# Nanobody variants against dihydrolipoamide acyltransferase

The target was dihydrolipoamide acyltransferase from Pseudomonadota, possibly a single domain of it.

Target sequence: MELRIPQSGDAVTEVQLVEWHVADGAEVKEGDVVYSIESEKAVIDIEAPAAGKVKIIEQAGAFLAIGHLVGSVA

Starting nanobody, numbered sequentially along the chain: QVQLVESGGGVVQPGRSLRLSCAASGFTVYGATMGWYRQAPGKQRELVASIRRGSDYTNYADSVKGRFTISRDNSKNTMYLQMNSLKPEDTAVYYCARLQGYAGSEDGINFYWGQGTQVTVSS

Backbone model:
Amino acid sequence: MELRIPQSGDAVTEVQLVEWHVADGAEVKEGDVVYSIESEKAVIDIEAPAAGKVKIIEQAGAFLAIGHLVGSVA
Amino acid sequence: QVQLVESGGGVVQPGRSLRLSCAASGFTVYGATMGWYRQAPGKQRELVASIRRGSDYTNYADSVKGRFTISRDNSKNTMYLQMNSLKPEDTAVYYCARLQGYAGSEDGINFYWGQGTQVTVSS
Repeated sequence: MELRIPQSGDAVTEVQLVEWHVADGAEVKEGDVVYSIESEKAVIDIEAPAAGKVKIIEQAGAFLAIGHLVGSVA
Repeated sequence: QVQLVESGGGVVQPGRSLRLSCAASGFTVYGATMGWYRQAPGKQRELVASIRRGSDYTNYADSVKGRFTISRDNSKNTMYLQMNSLKPEDTAVYYCARLQGYAGSEDGINFYWGQGTQVTVSS
């Protein structure tokens, strides 16, 4: 399952990846918070879409466009 | 089941105060990033204030900074918005939200929303 920067508002084109809440390679369950973004001054927590092992591609601190691949859960 | 119920809205004169409440069930308010949004007629829903999970870190829209305060009472599992020095421009439906969700490939984030409470500021 791909982890991509989601649309968080109609006018939003870019967000900051603020934090990963899990380590690269960690096992997660569906619904666990895996990373956070900052969009329009709000920090938004993004859940794992399925159980599996997280692979981190983008590091915290990056400013990324909507739809940018940041990791996966397999 | 996650549920959010707003209360405390009403009609008030400019310069007055209101406190909105958001009672949560199905999760602990302290364990989630929470926010207040508002939507005026003909406008998009906009962030008013947020408070980050597990901390006292808060953010405010520029238009409300210094007038509004977001807070929570963990013993009551409730979030609040204290709105001071209200202006006609603050007239809107106010929504509480849990700023957490799963992102689909083509869909945006679906936050957990309350049903909203009307705030009307008029002379």

Every structure and outcome here reflects how a structure prediction model saw the interface, and none was measured in a laboratory.

## CDR2 and the target's acidic side chains

The edit R52Y, in the binder's CDR2, left predicted affinity about the same. R52 had formed a salt bridge with target E19 and rested against target V43. Tyrosine kept both partners, reaching E19 through a hydrogen bond, although binder Y102 lost its contact with target P49. A positive charge therefore seemed dispensable at position 52, and the starting sequence remained the working design.

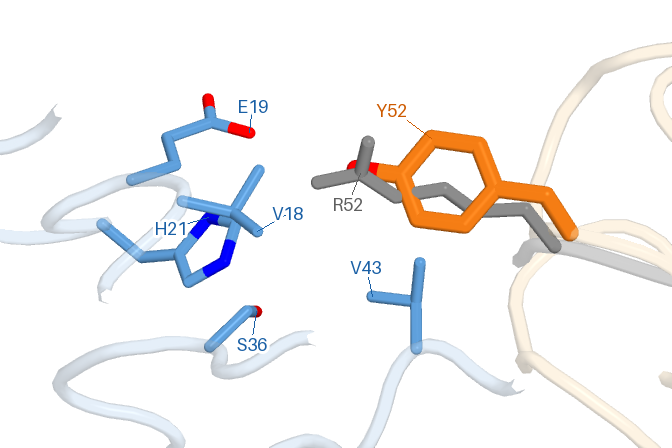
R52Y near target E19, H21 and V43, with the old side chain in gray, the new one in orange and target residues in blue. In every panel, a dashed line is a polar contact in that particular model; a bond that most other predictions lack is treated as absent in the text.

At the next CDR2 position, R53M decreased predicted affinity. The arginine had made a hydrogen bond to target H21 and a salt bridge with target D45. Methionine is long and flexible too, but has neither the charge nor the hydrogen-bond donors for these roles. Their loss was a plausible cause, though the variant could not be placed reliably on the target.

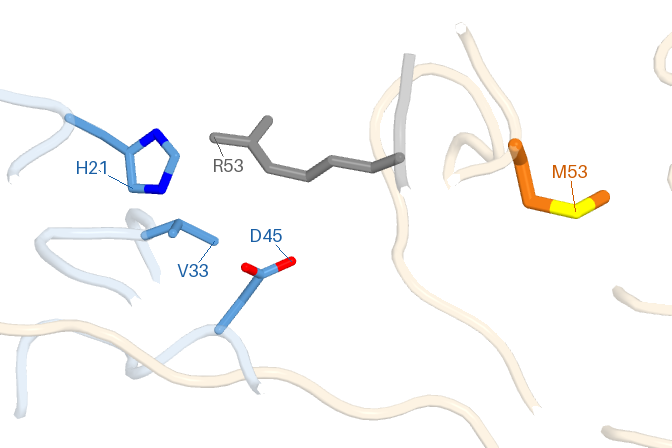
R53M, with the variant laid onto the earlier design's pose beside target H21, V33 and D45.

## Along the target strand from K41 to E47

In CDR3, L99R underperformed the working design in silico. L99 had lain against target I44 while its backbone hydrogen-bonded to that of target D45. The variant's pose was too uncertain to interpret, but a long, charged side chain would probably be a poor substitute for leucine beside the nonpolar I44.

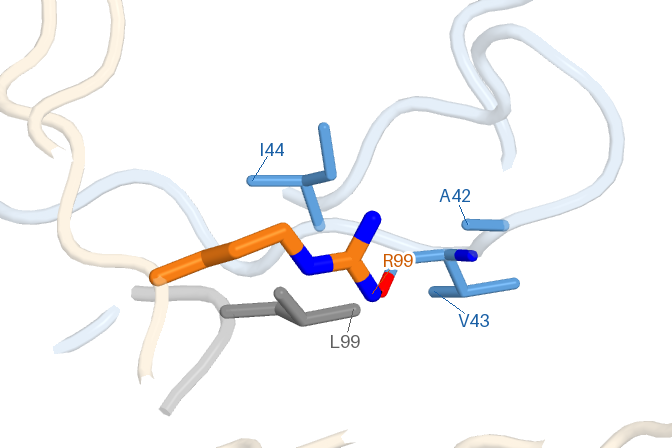
L99R with target A42, V43 and I44.

The neighbouring CDR3 edit, Q100I, made no appreciable difference to the score. Glutamine had touched target V33, D45 and E47 and hydrogen-bonded to E47. Isoleucine retained only the packing against D45 and E47, which suggested that the glutamine's hydrogen bond brought little net benefit.

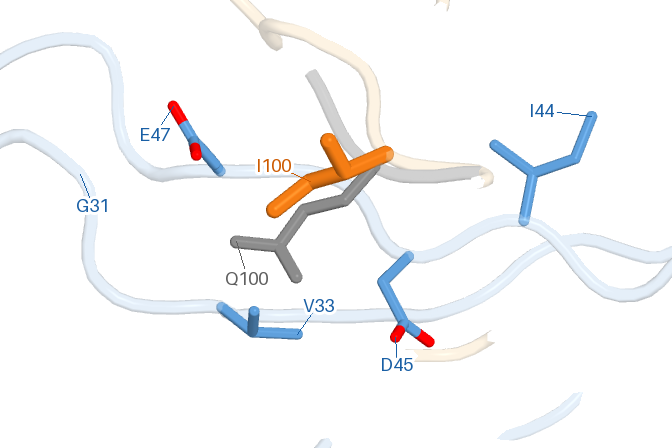
Q100I among target V33, D45 and E47.

Predicted affinity held steady with N59S in CDR2. Asparagine had both leaned on target K41 and hydrogen-bonded to its backbone. The shorter serine preserved the hydrogen bond and gave up the packing, so a small polar group appeared sufficient here. The working design kept N59.

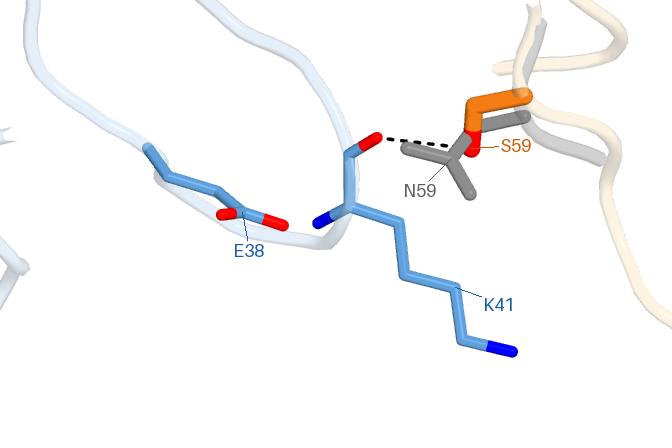
N59S beside target E38 and K41.

The CDR1 variant T33V scored level with the working design. Replacing the threonine hydroxyl with a methyl group removed a hydrogen bond to target D45 and introduced packing against target I44 and D45. Elsewhere, binder S50 met target A42, and binder A103 gained a backbone hydrogen bond with target E47. Binder L99 lost its backbone bond to D45, however, and binder Q100 withdrew from target V33 and D45. These gains and losses may have cancelled.

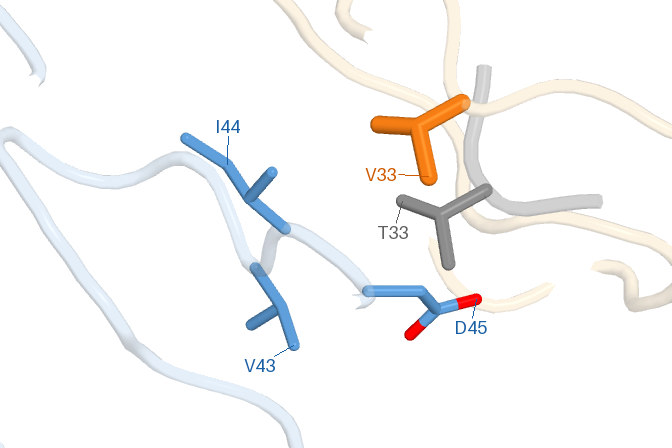
T33V with target V43, I44 and D45.

G101N, in CDR3, was expected to reduce affinity. The glycine backbone had hydrogen-bonded to the backbones of target D45 and E47, much as adjacent strands pair in a sheet. No dependable pose emerged with asparagine. One possibility was that its polar amide was poorly accommodated near the nonpolar target residues I44 and I46.

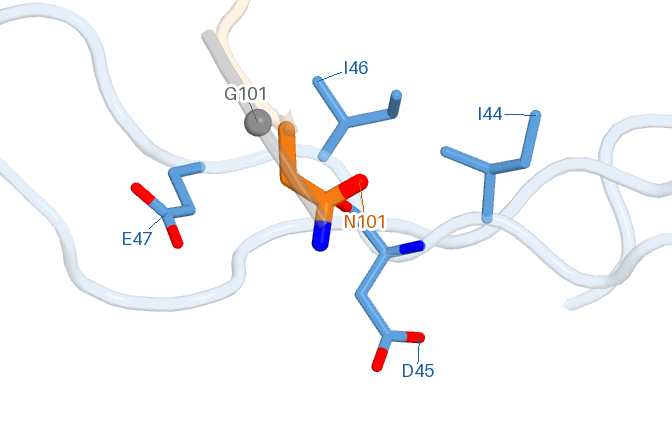
G101N alongside the target stretch from I44 to E47.

At the same position, G101F was inferior by the score. This variant also lacked a trustworthy pose, leaving the fate of glycine's backbone bonds unknown. Polarity could not be the explanation for phenylalanine, but its large, rigid ring may have been hard to fit while the two backbones stayed paired.

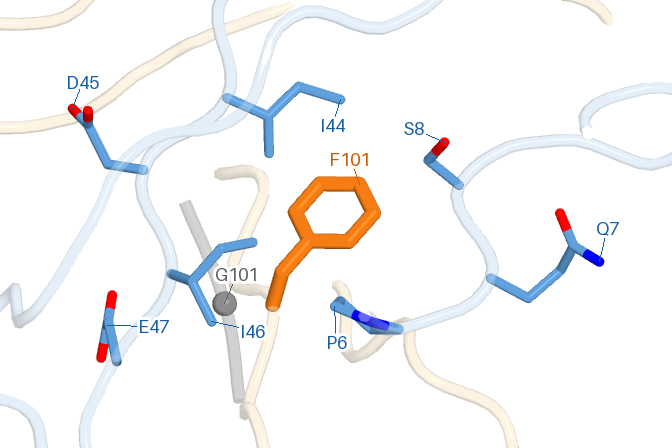
G101F with target P6 to S8 and I44 to E47.

## CDR3 and the surface around target P6, I44 and I46

Late in CDR3, F111M had little effect on predicted affinity. Phenylalanine had contacted target I44, whereas methionine found no lasting partner on the target. Binder R52 gained a hydrogen bond to target S36 and a salt bridge with target D45, and binder S50 reached target A42. Meanwhile, binder L99 lost its backbone bond to D45, and binder Q100 lost contact with target V33 and D45. The aromatic contact was apparently either minor or offset by this rearrangement.

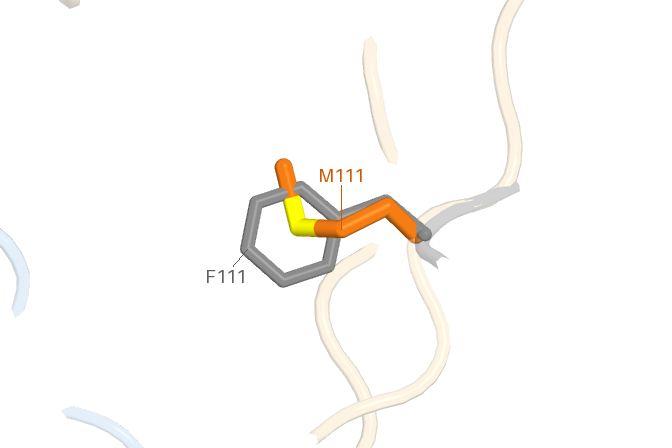
F111M, with the old binder laid onto the new pose and no target residue near enough to be drawn.

The CDR3 variant I109L matched the working design in silico. Like isoleucine, leucine nestled against target P6, S8, I44 and I46 and made a backbone hydrogen bond with target Q7. This largely nonpolar patch seemed indifferent to where the side chain branched. I109 was retained.

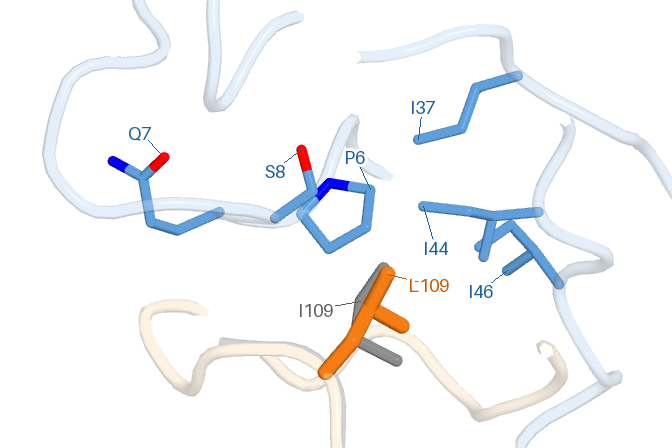
I109L among target P6, Q7, S8, I44 and I46.

With G101L, predicted affinity was essentially unchanged. Leucine preserved glycine's backbone bonds to target D45 and E47 and extended its side chain to target P6, S8, I44 and I46. Binder A103 gained a backbone bond with E47 and binder I109 reached target G9, but both lost contact with P6, and binder Q100 left target V33. Leucine may thus have largely taken over surface that its neighbours already covered. Position 101 could evidently hold a side chain, perhaps only one less polar than asparagine and more adaptable than phenylalanine. The edit was not carried forward.

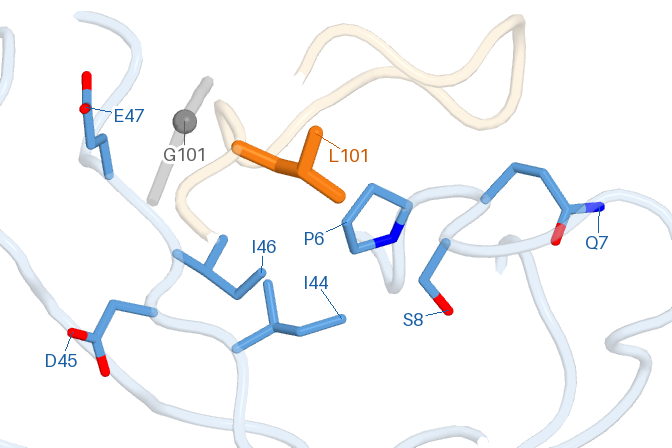
G101L with target P6, S8 and I44 to E47.

Q100A, in CDR3, increased predicted affinity and entered the working design. Of glutamine's contacts with target V33, D45 and E47, alanine kept only the packing against D45. The backbone of binder T33 gained a hydrogen bond to D45, while binder L47, A103 and I109 lost contact with target K41, P6 and I44, respectively. The contacts alone did not readily explain the improvement. Since isoleucine had been neutral here, removing bulk may have let the nearby backbone settle more favorably against the target strand.

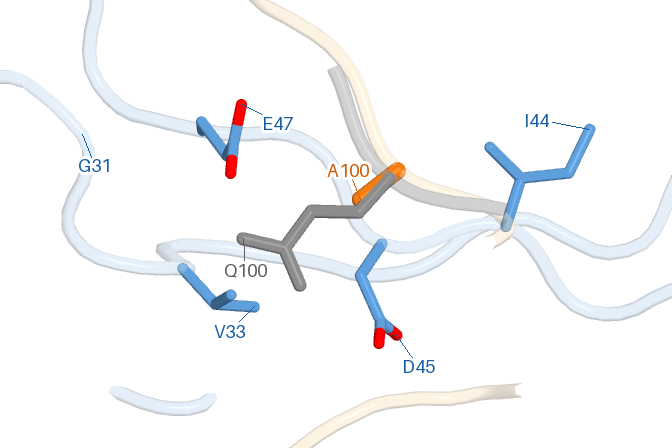
Q100A beside target V33, D45 and E47.

G101L was then made in the design carrying A100, and the two scored about equally. Leucine again kept the backbone bonds to target D45 and E47 and added contacts with target P6, S8, I44 and I46. Binder I109 lost both its contact with P6 and its backbone bond to target Q7, and binder Y102 parted from target A48. This was consistent with binder positions 101 and 109 competing for one patch, and glycine stayed.

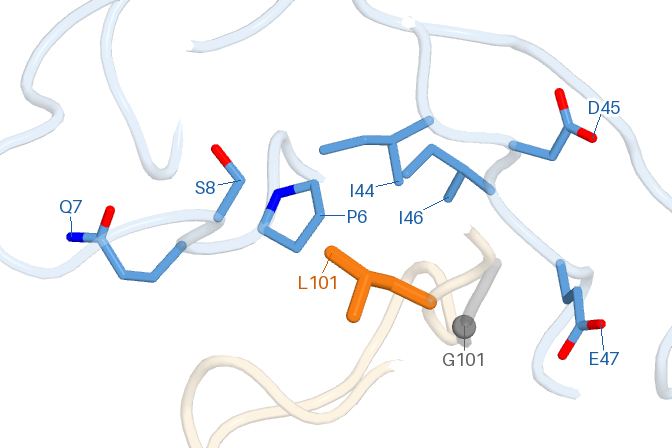
G101L in the A100 background, with target P6 to S8 and I44 to E47.

## The middle of CDR3, near target R4, P6 and Y35

Predicted affinity decreased with the CDR3 edit A103V. In the working design, A103 made a backbone hydrogen bond with target E47. Valine lost that bond and lay against target P6 instead. Binder D107 gained a backbone bond with target Q7, but the backbone of binder T33 released target D45. The branched side chain may have drawn the loop out of its pairing with the target strand.

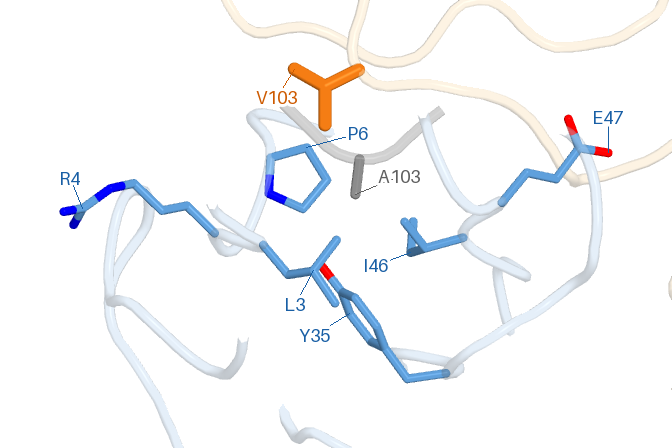
A103V near target R4, P6, Y35 and E47.

A103W underperformed the working design in silico. Tryptophan likewise exchanged the backbone bond with target E47 for contact with target P6. Binder L47 regained target K41, but binder T33 lost its backbone bond to target D45, binder A100 lost contact with D45, and binder R53 left target H21. Together with valine, this suggested that extra nonpolar bulk at position 103 cost more along the strand than it earned at P6.

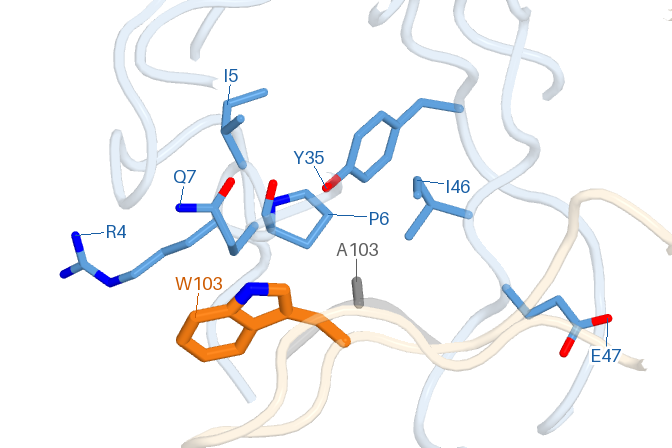
A103W with target R4 to Q7, Y35 and E47.

A103S was superior by the score and joined A100 in the working design. Serine retained alanine's backbone bond with target E47. It also hydrogen-bonded to the backbone of target R4 and to target Y35, and packed against that tyrosine. Its hydroxyl appeared to reach polar partners unavailable to alanine, while the side chain was small enough to preserve the pairing that valine and tryptophan had lost.

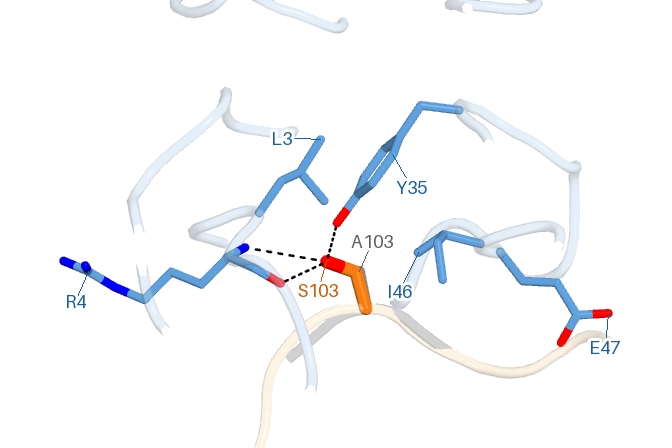
A103S among target R4, Y35, I46 and E47.

Further along CDR3, S105D was expected to reduce affinity and was not kept. Serine had only grazed target P6 and Q7, and aspartate made no persistent contact. Binder N59 gained packing against target K41, and binder D62 a salt bridge with it. However, binder T33 lost both its backbone and side-chain hydrogen bonds to target D45, and binder L47 left target A42. The effect seemed indirect, possibly arising from an altered loop shape or from added negative charge near an acidic target.

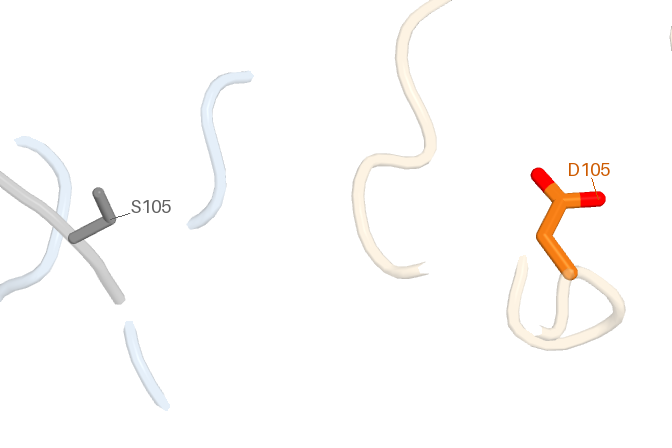
S105D, with the old binder superimposed on the new pose and no target residue close enough to appear.

## CDR1 opposite target V43 and D45

T33S, in CDR1, increased predicted affinity by a large margin and was carried forward. Serine kept threonine's backbone and side-chain hydrogen bonds to target D45 and added contact with target V43. Binder S50 gained a hydrogen bond to the backbone of target K41 and packing against target A42, while binder L47, in the framework, shifted from A42 to K41. Valine, tried in an earlier background, had kept the branching and removed the hydroxyl to no benefit. Serine did the reverse, which may have allowed a closer fit along the strand without sacrificing the bonds to D45.

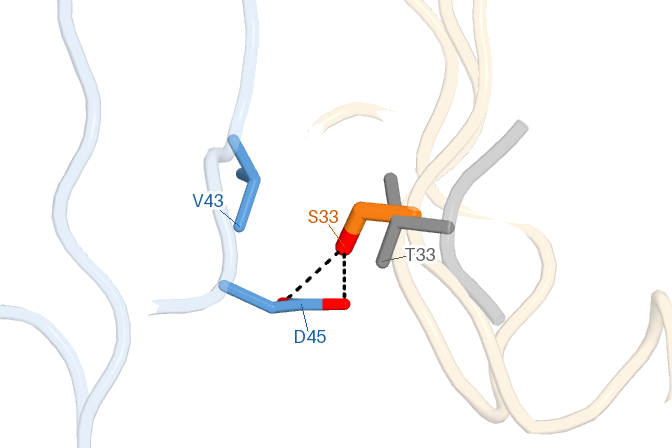
T33S beside target V43 and D45.

## The interface as a whole

The best design overall combined T33S, Q100A and A103S. It far outperformed the starting nanobody in silico, and its interface was predicted with confidence.

Final sequence: QVQLVESGGGVVQPGRSLRLSCAASGFTVYGASMGWYRQAPGKQRELVASIRRGSDYTNYADSVKGRFTISRDNSKNTMYLQMNSLKPEDTAVYYCARLAGYSGSEDGINFYWGQGTQVTVSS

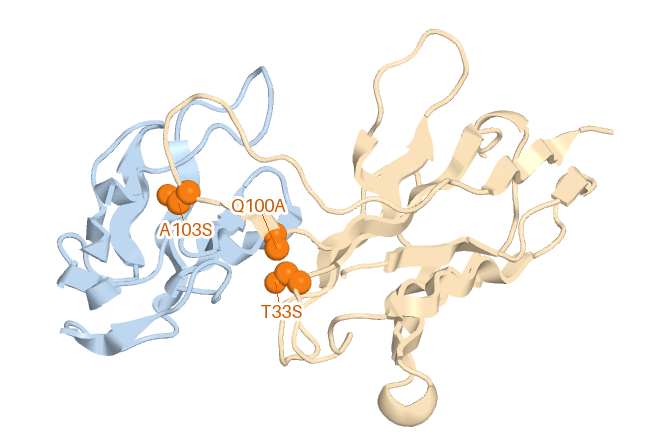
The whole final complex, with the target in pale blue, the binder in pale orange and the side chains that differ from the start as orange spheres.

The predictions favored a binder that lay along the target strand from K41 to E47, with the backbones of binder positions 99, 101 and 103 paired to target D45 and E47. Small side chains suited this region. Alanine was preferred at binder position 100, and serine at positions 33 and 103, where a hydroxyl could reach target D45 in the first case and target R4 and Y35 in the second. Around this core, the predictions favored leucine at binder position 99 against target I44, arginine at 53 near target D45, and either isoleucine or leucine at 109 by target P6. Binder positions 52, 59 and 111 each tolerated the one alternative tried, and 101 accepted leucine as well as glycine.

The predictions disfavored methionine in place of binder R53, arginine at 99, asparagine or phenylalanine at 101, larger nonpolar side chains at 103 and aspartate at 105. Added side-chain contact brought no predicted gain when it displaced a neighbour from the patch around target P6 or broke the backbone pairing with the target strand.